The binder covers a patch on the glycine cleavage system H protein where exposed valines and a phenylalanine, carried on strands and loops, are bordered by mostly acidic side chains. It is a 69-residue minibinder that meets this surface with two helices.

Target sequence: MAKENPTDRKYSKDHEWAKDNGDATATVGITDHAQEMLTDIVFVELPAPGRKVKQGEPMAVVESVKSVSDVYAPISGEIIAVNKKLEEQPDLINQDAFGEGWIAKVKVDNPAEFGNLMDAAAYGAVASVEKH

Starting binder sequence: SEERRELIEEIIEITENLIDFVTRRTKKAIRALYIEPDPDFDLDRLIRQTLTAAALMLKVIGERLAELQ

Predicted structure:
């Protein structure tokens, strides 16, 4: 019973979202489905601002009471901001994965890469199949 | 009984992950201070983050123990 996937952003097969902010930057996080799979999140390793990442590259780590999971960059670019609230309140991701639980902002290198990502409907279909 | 067994196994798993987490954080500190010194390494920040995460994991363990009654 995951929350609905917002239609204002794109999704990766690894359960990341990238929201085009309209100013050549994108906000990045993990989906509500991903936080449900992880359960209680206790630690987030944030990327350093200034770091350049490529689409599909590990950019952050989320650790829960059960597991450790890489967060893969959904879009190539430079990390320009991170959500420092997650250092003291990592469970913001459990509470609001699509909003207050955002992880990083990226200055987008190549906007055409959004075409490699899924819309909400396509992602919803993929996420529901993974529940074997 | 099966639900109870699953809860017990979950508690053990979380406990093992807590020990593993603290171990990895301690090793990172020792390496950054003494093996491959990093002058920008912030020990106080590492300790605070480690304690915060450990406290959250212990809180979950306590909640699961209370469910066992």
């Amino acid at each position: 019973m995951a929350k609905e996937n917002p239609t204002d952003r794109k999704y990766s097969k690894d359960h990341e979202w990238a929201k085009d902010n309209g100013d050549a930057t994108a906000t990045v996080g993990i989906t509500d489905h991903a936080q449900e799979m992880l359960t209680d999140i206790v630690f987030v390793e944030l990327p350093a601002p200034g770091r350049k990442v490529k689409q599909g590259e590990p950019m952050a780590v989320v650790e829960s009471v059960k597991s450790v999971s890489d967060v893969y960059a959904p879009i190539s670019g430079e990390i320009i901001a991170v959500n420092k609230k997650l250092e003291e309140q990592p469970d913001l991701i459990n509470q609001d994965a699509f909003g207050e639980g955002w992880i990083a902002k990226v200055k987008v290198d190549n906007p055409a890469e959004f075409g490699n990502l899924m819309d909400a409907a396509a992602y919803g279909a993929v996420a529901s199949v993974e529940k074997h | 009984s099966e639900e109870r067994r699953e809860l017990i196994e979950e508690i053990i798993e979380i406990t093992e992950n807590l020990i593993d987490f603290v171990t990895r954080r301690t090793k990172k500190a020792i390496r950054a201070l003494y093996i491959e010194p990093d002058p920008d390494f912030d020990l106080d920040r590492l300790i605070r983050q480690t304690l915060t995460a450990a406290a959250l994991m212990l809180k979950v363990i306590g909640e699961r123990l209370a469910e066992l009654q």

All structures and binding effects here are computed, and none has been measured. A script chooses the mutations and applies each set to the current lead, which at first is the starting binder. Residues of the H protein are marked as the target's, and all others belong to the binder.

Design 1 changes I to A at position 14, R to E at position 45 and A to Q at position 53. On helix 1, I14 rests against target V65. On helix 2, R45 forms a salt bridge with target E87, and A53 sits against target V42. The predicted consequence for complex formation is a large loss. No reliable placement of the binder emerges, so there are no new contacts to read. Lost hydrophobic packing at 14, charge repulsion at 45 and crowding at 53 are all plausible causes.

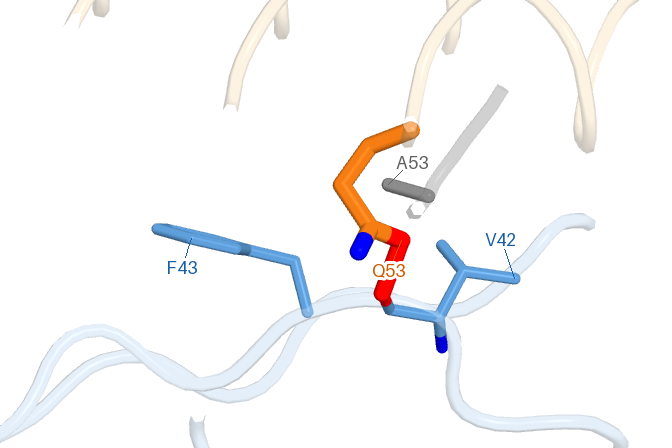
A to Q at position 53 beside target V42 and F43, with the old side chain gray, the new one orange and target residues blue. The close-ups each come from a single predicted structure, whose polar contacts are dashed; a bond that most other predictions lack is treated as absent in the text.

Design 2 changes E to F at position 10, on helix 1, and A to I at position 53. E10 only grazes target K66, while A53 contacts target V42. Set against the current lead, the variant is predicted to bind far less well. Its bound arrangement is also uncertain. A branched isoleucine may not fit where the alanine methyl meets the target, although the phenylalanine could contribute too.

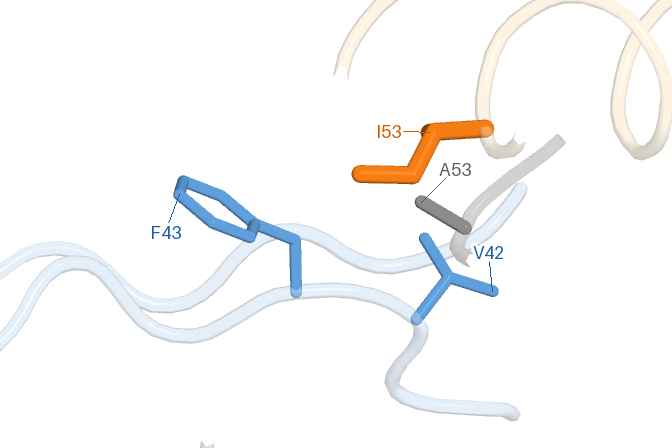
A to I at position 53, with target V42 and F43.

Design 3 changes N to T at position 17, on helix 1, and M to R at position 57, on helix 2. N17 hydrogen-bonds to the backbone of target V65 and K66, and M57 lies against target V42. Taken together, the mutations appear to disfavor modelled binding. T17 keeps only the bond to target K66. R57 contacts target V42 and V65, pairs with target E63 and bonds to the backbone of target S64 and V65. Meanwhile, L56 loses target P90 and V60 loses target D40. The new polar contacts may not repay the cost of placing a charge among valines and disturbing nearby packing.

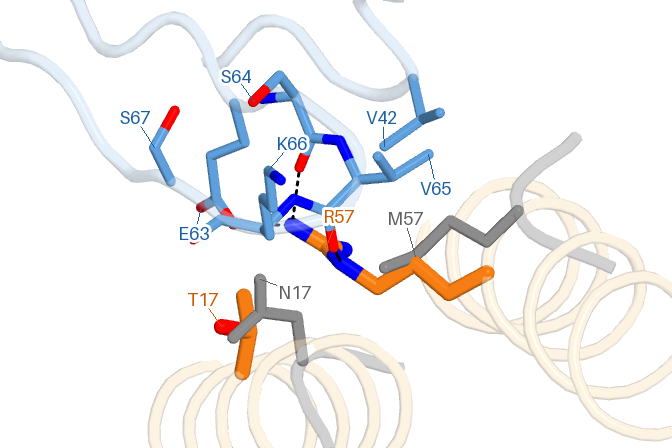
M to R at position 57 and N to T at position 17, with target V42, E63, V65 and K66.

Design 4 changes R to M at position 24, on helix 1, and R to Q at position 48, on helix 2. R24 makes a salt bridge with target E63, whereas R48 just brushes target E88. Grafting the pair onto the current lead greatly loosens its predicted grip. Neither new residue keeps a stable contact with the target. The missing salt bridge is the likeliest cause, and removing two positive charges may also reduce attraction to this acidic surface.

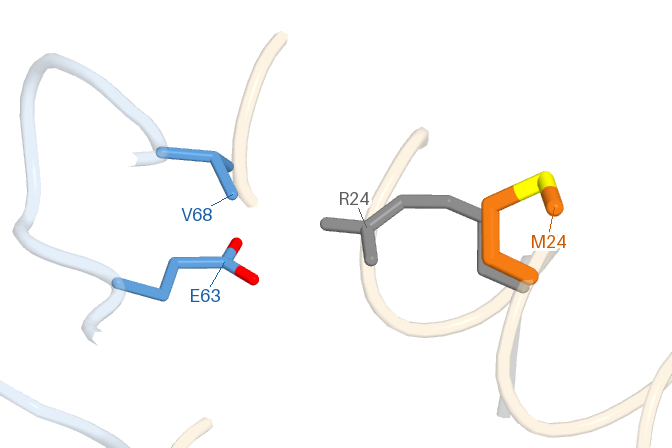
R to M at position 24, with target E63 and V68.

Design 5 changes N to D at position 17 and A to G at position 53. N17 bonds to the backbone of target V65 and K66, and A53 touches target V42. The computed verdict is a probable impairment, and a large one. D17 and G53 only skim those same partners. Aspartate lacks the hydrogen-bond donor of the asparagine side chain, while glycine gives up a packing methyl and tends to destabilize helices, so either could be responsible.

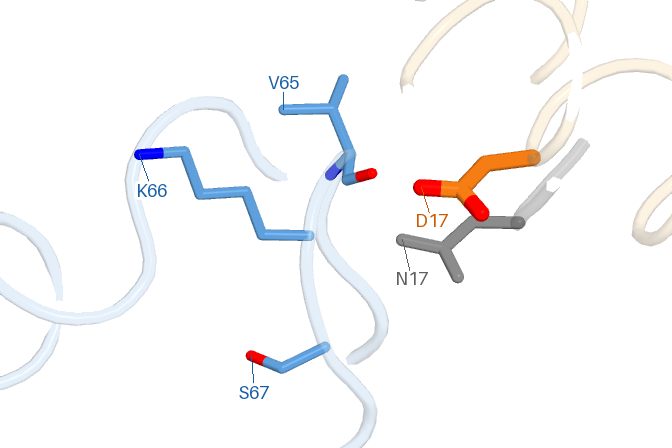
N to D at position 17, with target V65, K66 and S67.

Design 6 changes F to N at position 21, R to Q at position 48 and M to S at position 57. F21, on helix 1, lies across target F43 and E63. R48 brushes target E88, and M57 contacts target V42. Introduced into the current lead, the mutations produce a loss in predicted binding. N21 hydrogen-bonds to target E63, Q48 remains marginal, and S57 hardly reaches target V42 and V65. New salt bridges join R25 to target E63 and K28 to target E45, but they apparently cannot make up for two large hydrophobic side chains.

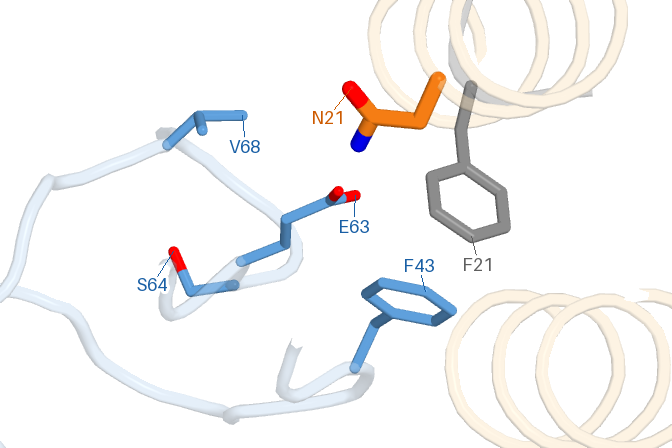
F to N at position 21, with target F43, E63, S64 and V68.

Design 7 changes A to G at position 53 and L to P at position 56. Both old residues meet target V42 from helix 2, and L56 also reaches target P90. The expected effect on complex formation is a large loss. G53 scarcely touches target V42, while P56 keeps that contact but loses target P90. V60 leaves target D40, although Q49 gains a bond to the backbone of target E87. Glycine and proline one turn apart probably weaken the helix as well as thinning its packing.

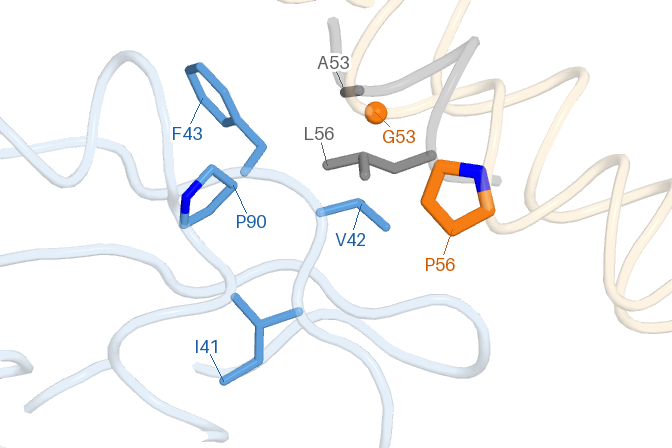
L to P at position 56 and A to G at position 53, with target I41, V42, F43 and P90.

Design 8 changes F to R at position 21 and R to E at position 25, both on helix 1. F21 covers target F43 and E63, and R25 also leans on target F43. Compared with the current lead, the variant has superior predicted binding. R21 keeps both packing partners and adds a salt bridge to target E63, while E25 has no lasting contact. Elsewhere, T52 gains target P90 and N17 loses its bond to target K66. Arginine plausibly suits this spot because its long stem can lie against the ring while its tip meets the acid, though its effect is not isolated. Both mutations are carried forward.

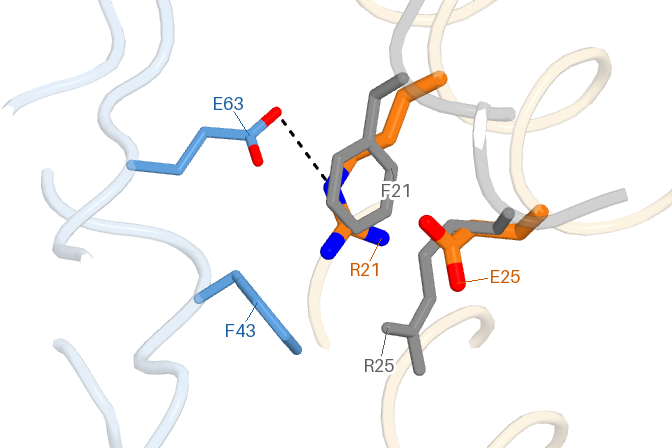
F to R at position 21 and R to E at position 25, with target F43 and E63.

Design 9 changes D to E at position 44, Q to E at position 49 and A to T at position 53, all on helix 2. D44 has no regular partner, Q49 lies against target F43 and E87, and A53 meets target V42. As a set, the mutations appear to strongly disfavor modelled binding. E44 stays unengaged, E49 keeps only target F43, and T53 still meets target V42. R21 loses target F43, T52 loses target P90, and a salt bridge between R48 and target E88 disappears. The binder's own E63 also comes close to the like-charged target D40. Extra negative charge at 49 and extra bulk at 53 may together unsettle the interface.

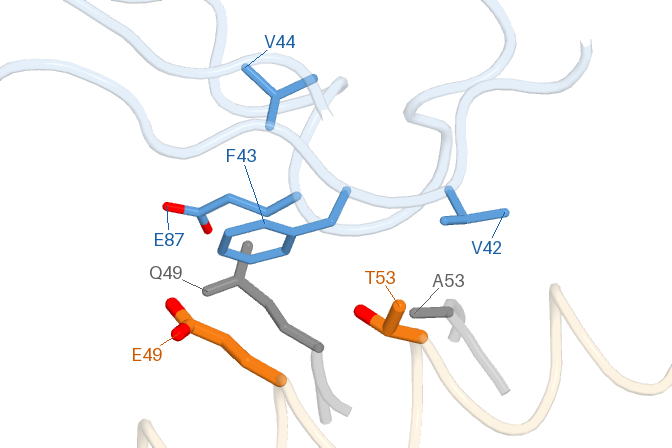
Q to E at position 49 and A to T at position 53, with target V42, F43, V44 and E87.

Design 10 changes Q to R at position 49 and A to K at position 53. Q49 contacts target F43 and E87, and A53 contacts target V42. Adding these to the current lead loosens its computed hold, and the binder shifts on the target. Both new residues touch target F43, and K53 forms a salt bridge with target E63. N17 and R21 gain bonds to the target backbone, but R21 leaves target F43, and R24 and R48 lose their bridges to target E63 and E88. The lysine seems to compete with R24 for an acid that is already paired.

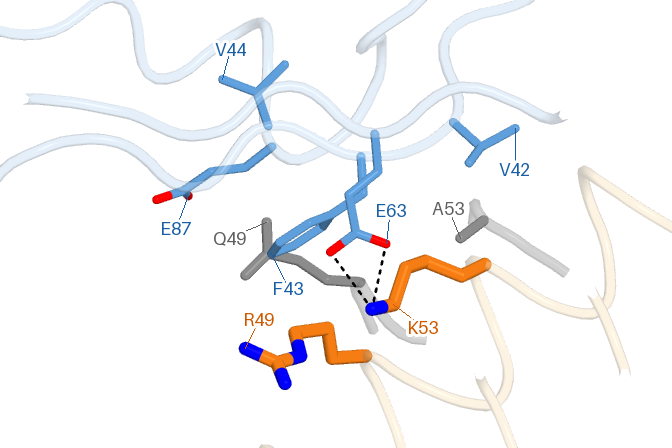
A to K at position 53 and Q to R at position 49, with target V42, F43, E63 and E87.

Design 11 changes T to I at position 52 and R to K at position 64, both on helix 2. T52 rests on target E88 and P90, and R64 forms a salt bridge with target D40. The prediction is a probable improvement in binding. I52 lies against target E88, and K64 makes no consistent contact. These contacts do not explain the gain, although isoleucine is more hydrophobic than threonine and generally better suited to a helix. Both mutations join the current lead.

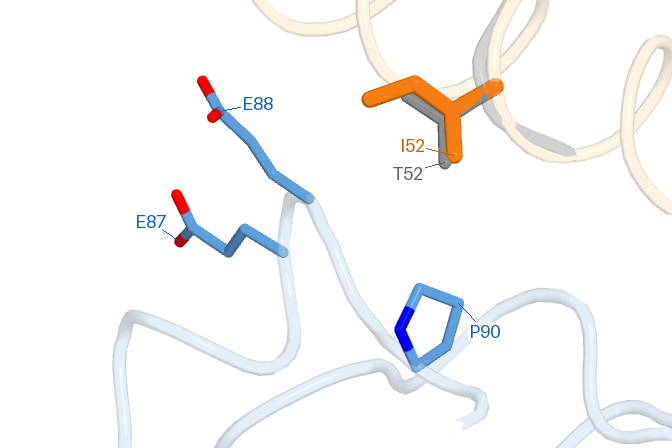
T to I at position 52, with target E87, E88 and P90.

Design 12 changes E to Y at position 10 and M to V at position 57. In the current lead, E10 forms a salt bridge with target K66, and M57 spans target V42 and V65. Once introduced, the mutations lower predicted binding. Y10 only grazes target T39, V65 and K66, and V57 reaches target V42 alone. The lost charge pair and the shorter reach of valine are both likely contributors.

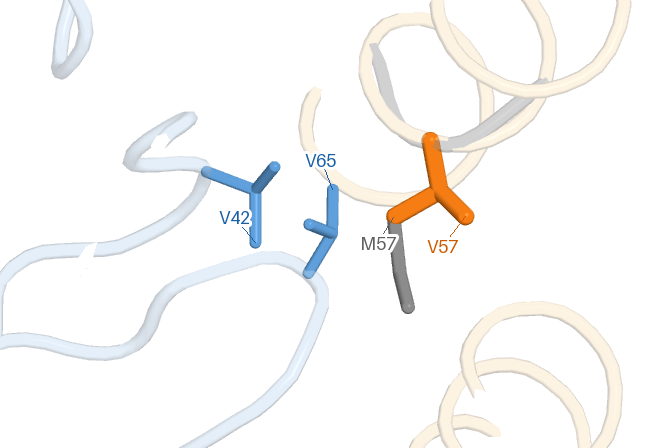
M to V at position 57, with target V42 and V65.

Design 13 changes N to E at position 17, Q to N at position 49 and V to K at position 60. N17 bonds to the backbone of target V65, Q49 touches target F43, and V60, on helix 2, sits against target D40 and V65. The modelled consequence for complex formation is a large loss. The binder has no dependable docked position. Possible causes are the missing hydrogen-bond donor at 17, the shorter side chain at 49 and a charge placed against target V65.

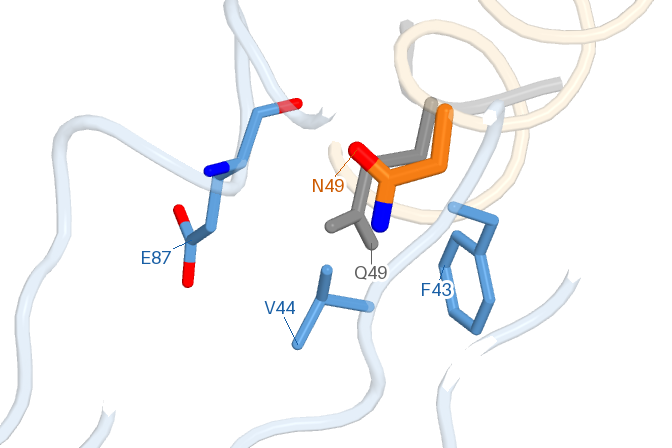
Q to N at position 49, overlaid on the current lead's pose, with target F43, V44 and E87.

Design 14 changes R to A at position 21, R to P at position 24 and L to S at position 56. Both arginines pair with target E63, R21 also touches target F43, and L56 covers target V42 and P90. Next to the current lead, the variant's predicted binding is far inferior. The complex is too uncertain for contacts to be assigned. Both helices probably suffer, since the first trades two charges for alanine and a helix-breaking proline, and the second loses a hydrophobic anchor.

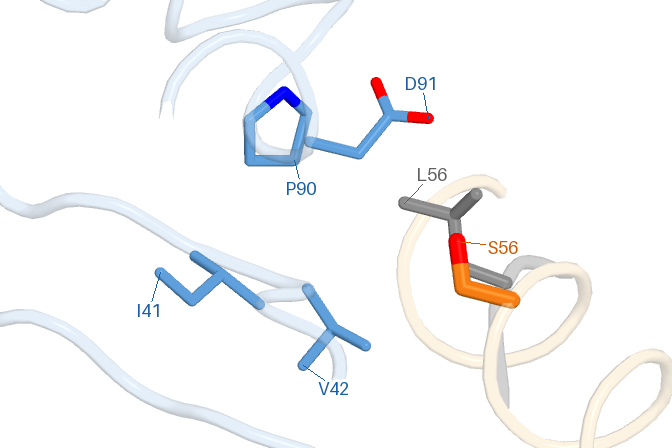
L to S at position 56, with target I41, V42, P90 and D91.

Design 15 changes N to E at position 17, R to V at position 21 and Q to W at position 49. N17 bonds to the backbone of target V65, R21 engages target F43 and E63, and Q49 touches target F43. In combination, the mutations appear highly unfavorable for computed binding. Again, no trustworthy pose results. The new side chains at 17 and 21 are unlikely to reproduce the old polar contacts, and tryptophan may be too bulky beside target F43.

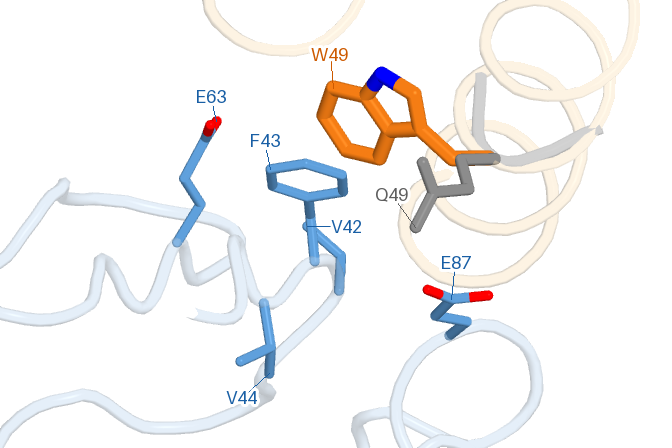
Q to W at position 49, overlaid on the current lead's pose, with target V42, F43, V44, E63 and E87.

Design 16 changes R to F at position 21, E to Q at position 25 and M to F at position 57. R21 engages target F43 and E63, E25 has no stable partner, and M57 spans target V42 and V65. Grafted onto the current lead, the mutations improve its predicted grip. F21 lies across target F43 and E63, Q25 lightly touches target F43, and F57 covers the same two valines as methionine. A rigid aromatic ring may fill that space better, and removing the negative charge at 25 may help near an acidic surface, but these effects cannot be separated. All three mutations are carried forward.

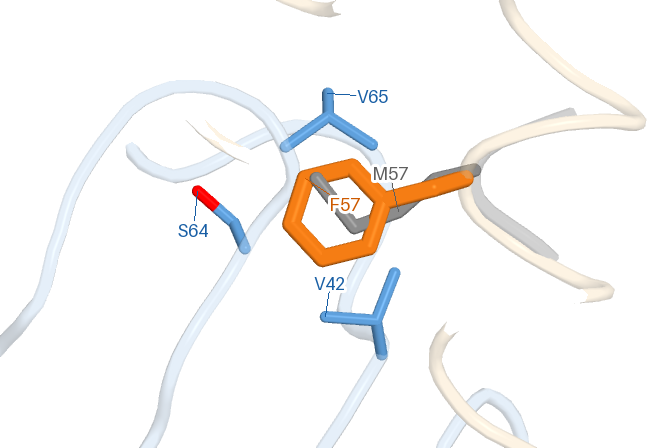
M to F at position 57, with target V42, S64 and V65.

Design 17 changes F to Y at position 21 and Q to M at position 49. F21 contacts target F43 and E63, and Q49 contacts target F43 and E87. The calculation points to a large impairment of binding. Y21 and M49 keep the same partners, so the contacts leave the drop unexplained. The added hydroxyl may be poorly accommodated, or the glutamine amide may matter beside target E87.

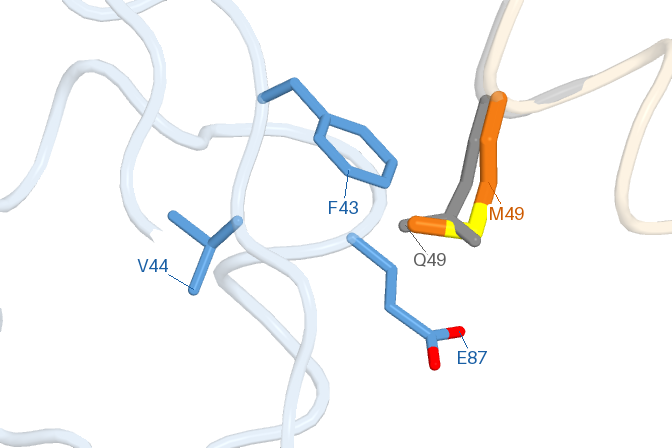
Q to M at position 49, with target F43, V44 and E87.

Design 16 is the best overall, with far better predicted binding than the starting binder and a confidently modelled interface. It carries R to Q at position 25, T to I at position 52, M to F at position 57 and R to K at position 64, while position 21 is back to its original F.

Final binder sequence: SEERRELIEEIIEITENLIDFVTRQTKKAIRALYIEPDPDFDLDRLIRQTLIAAALFLKVIGEKLAELQ

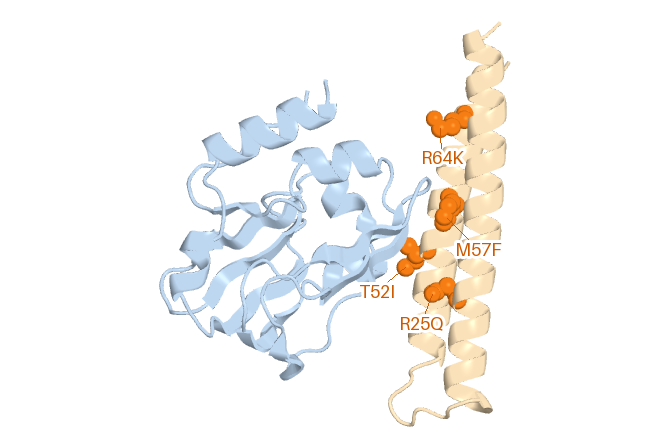
The whole final complex, with the target pale blue, the binder pale orange and the side chains that differ from the start as orange spheres.

The predictions favor a binder that covers target V42, F43 and V65 with hydrophobic side chains and places polar partners around them. Because every design changes several residues, the preference at each position is an inference. On helix 2, the favored core is a small A53 against target V42, L56 reaching target P90, a large nonpolar residue such as F57 across both valines, and V60 against target D40 and V65. At the edge, Q49 lies against target F43 and E87, and I52 against target E88. On helix 1, I14 covers target V65 and the N17 amide bonds to that residue's backbone. Position 21 suits F or R, each able to span target F43 and E63.

Around this core, the predictions favor positive charges facing the target's acids, most clearly R24 with target E63. The final model also pairs K28 with target E45 and R45 with target E87, whereas the bridge from position 64 to target D40 appears dispensable. The predictions argue against replacing N17, Q49 or A53, since every design that does so fares worse. They also disfavor short side chains at 21, 56 or 57, charged residues against the target's valines, and glycine or proline within the contacting helices.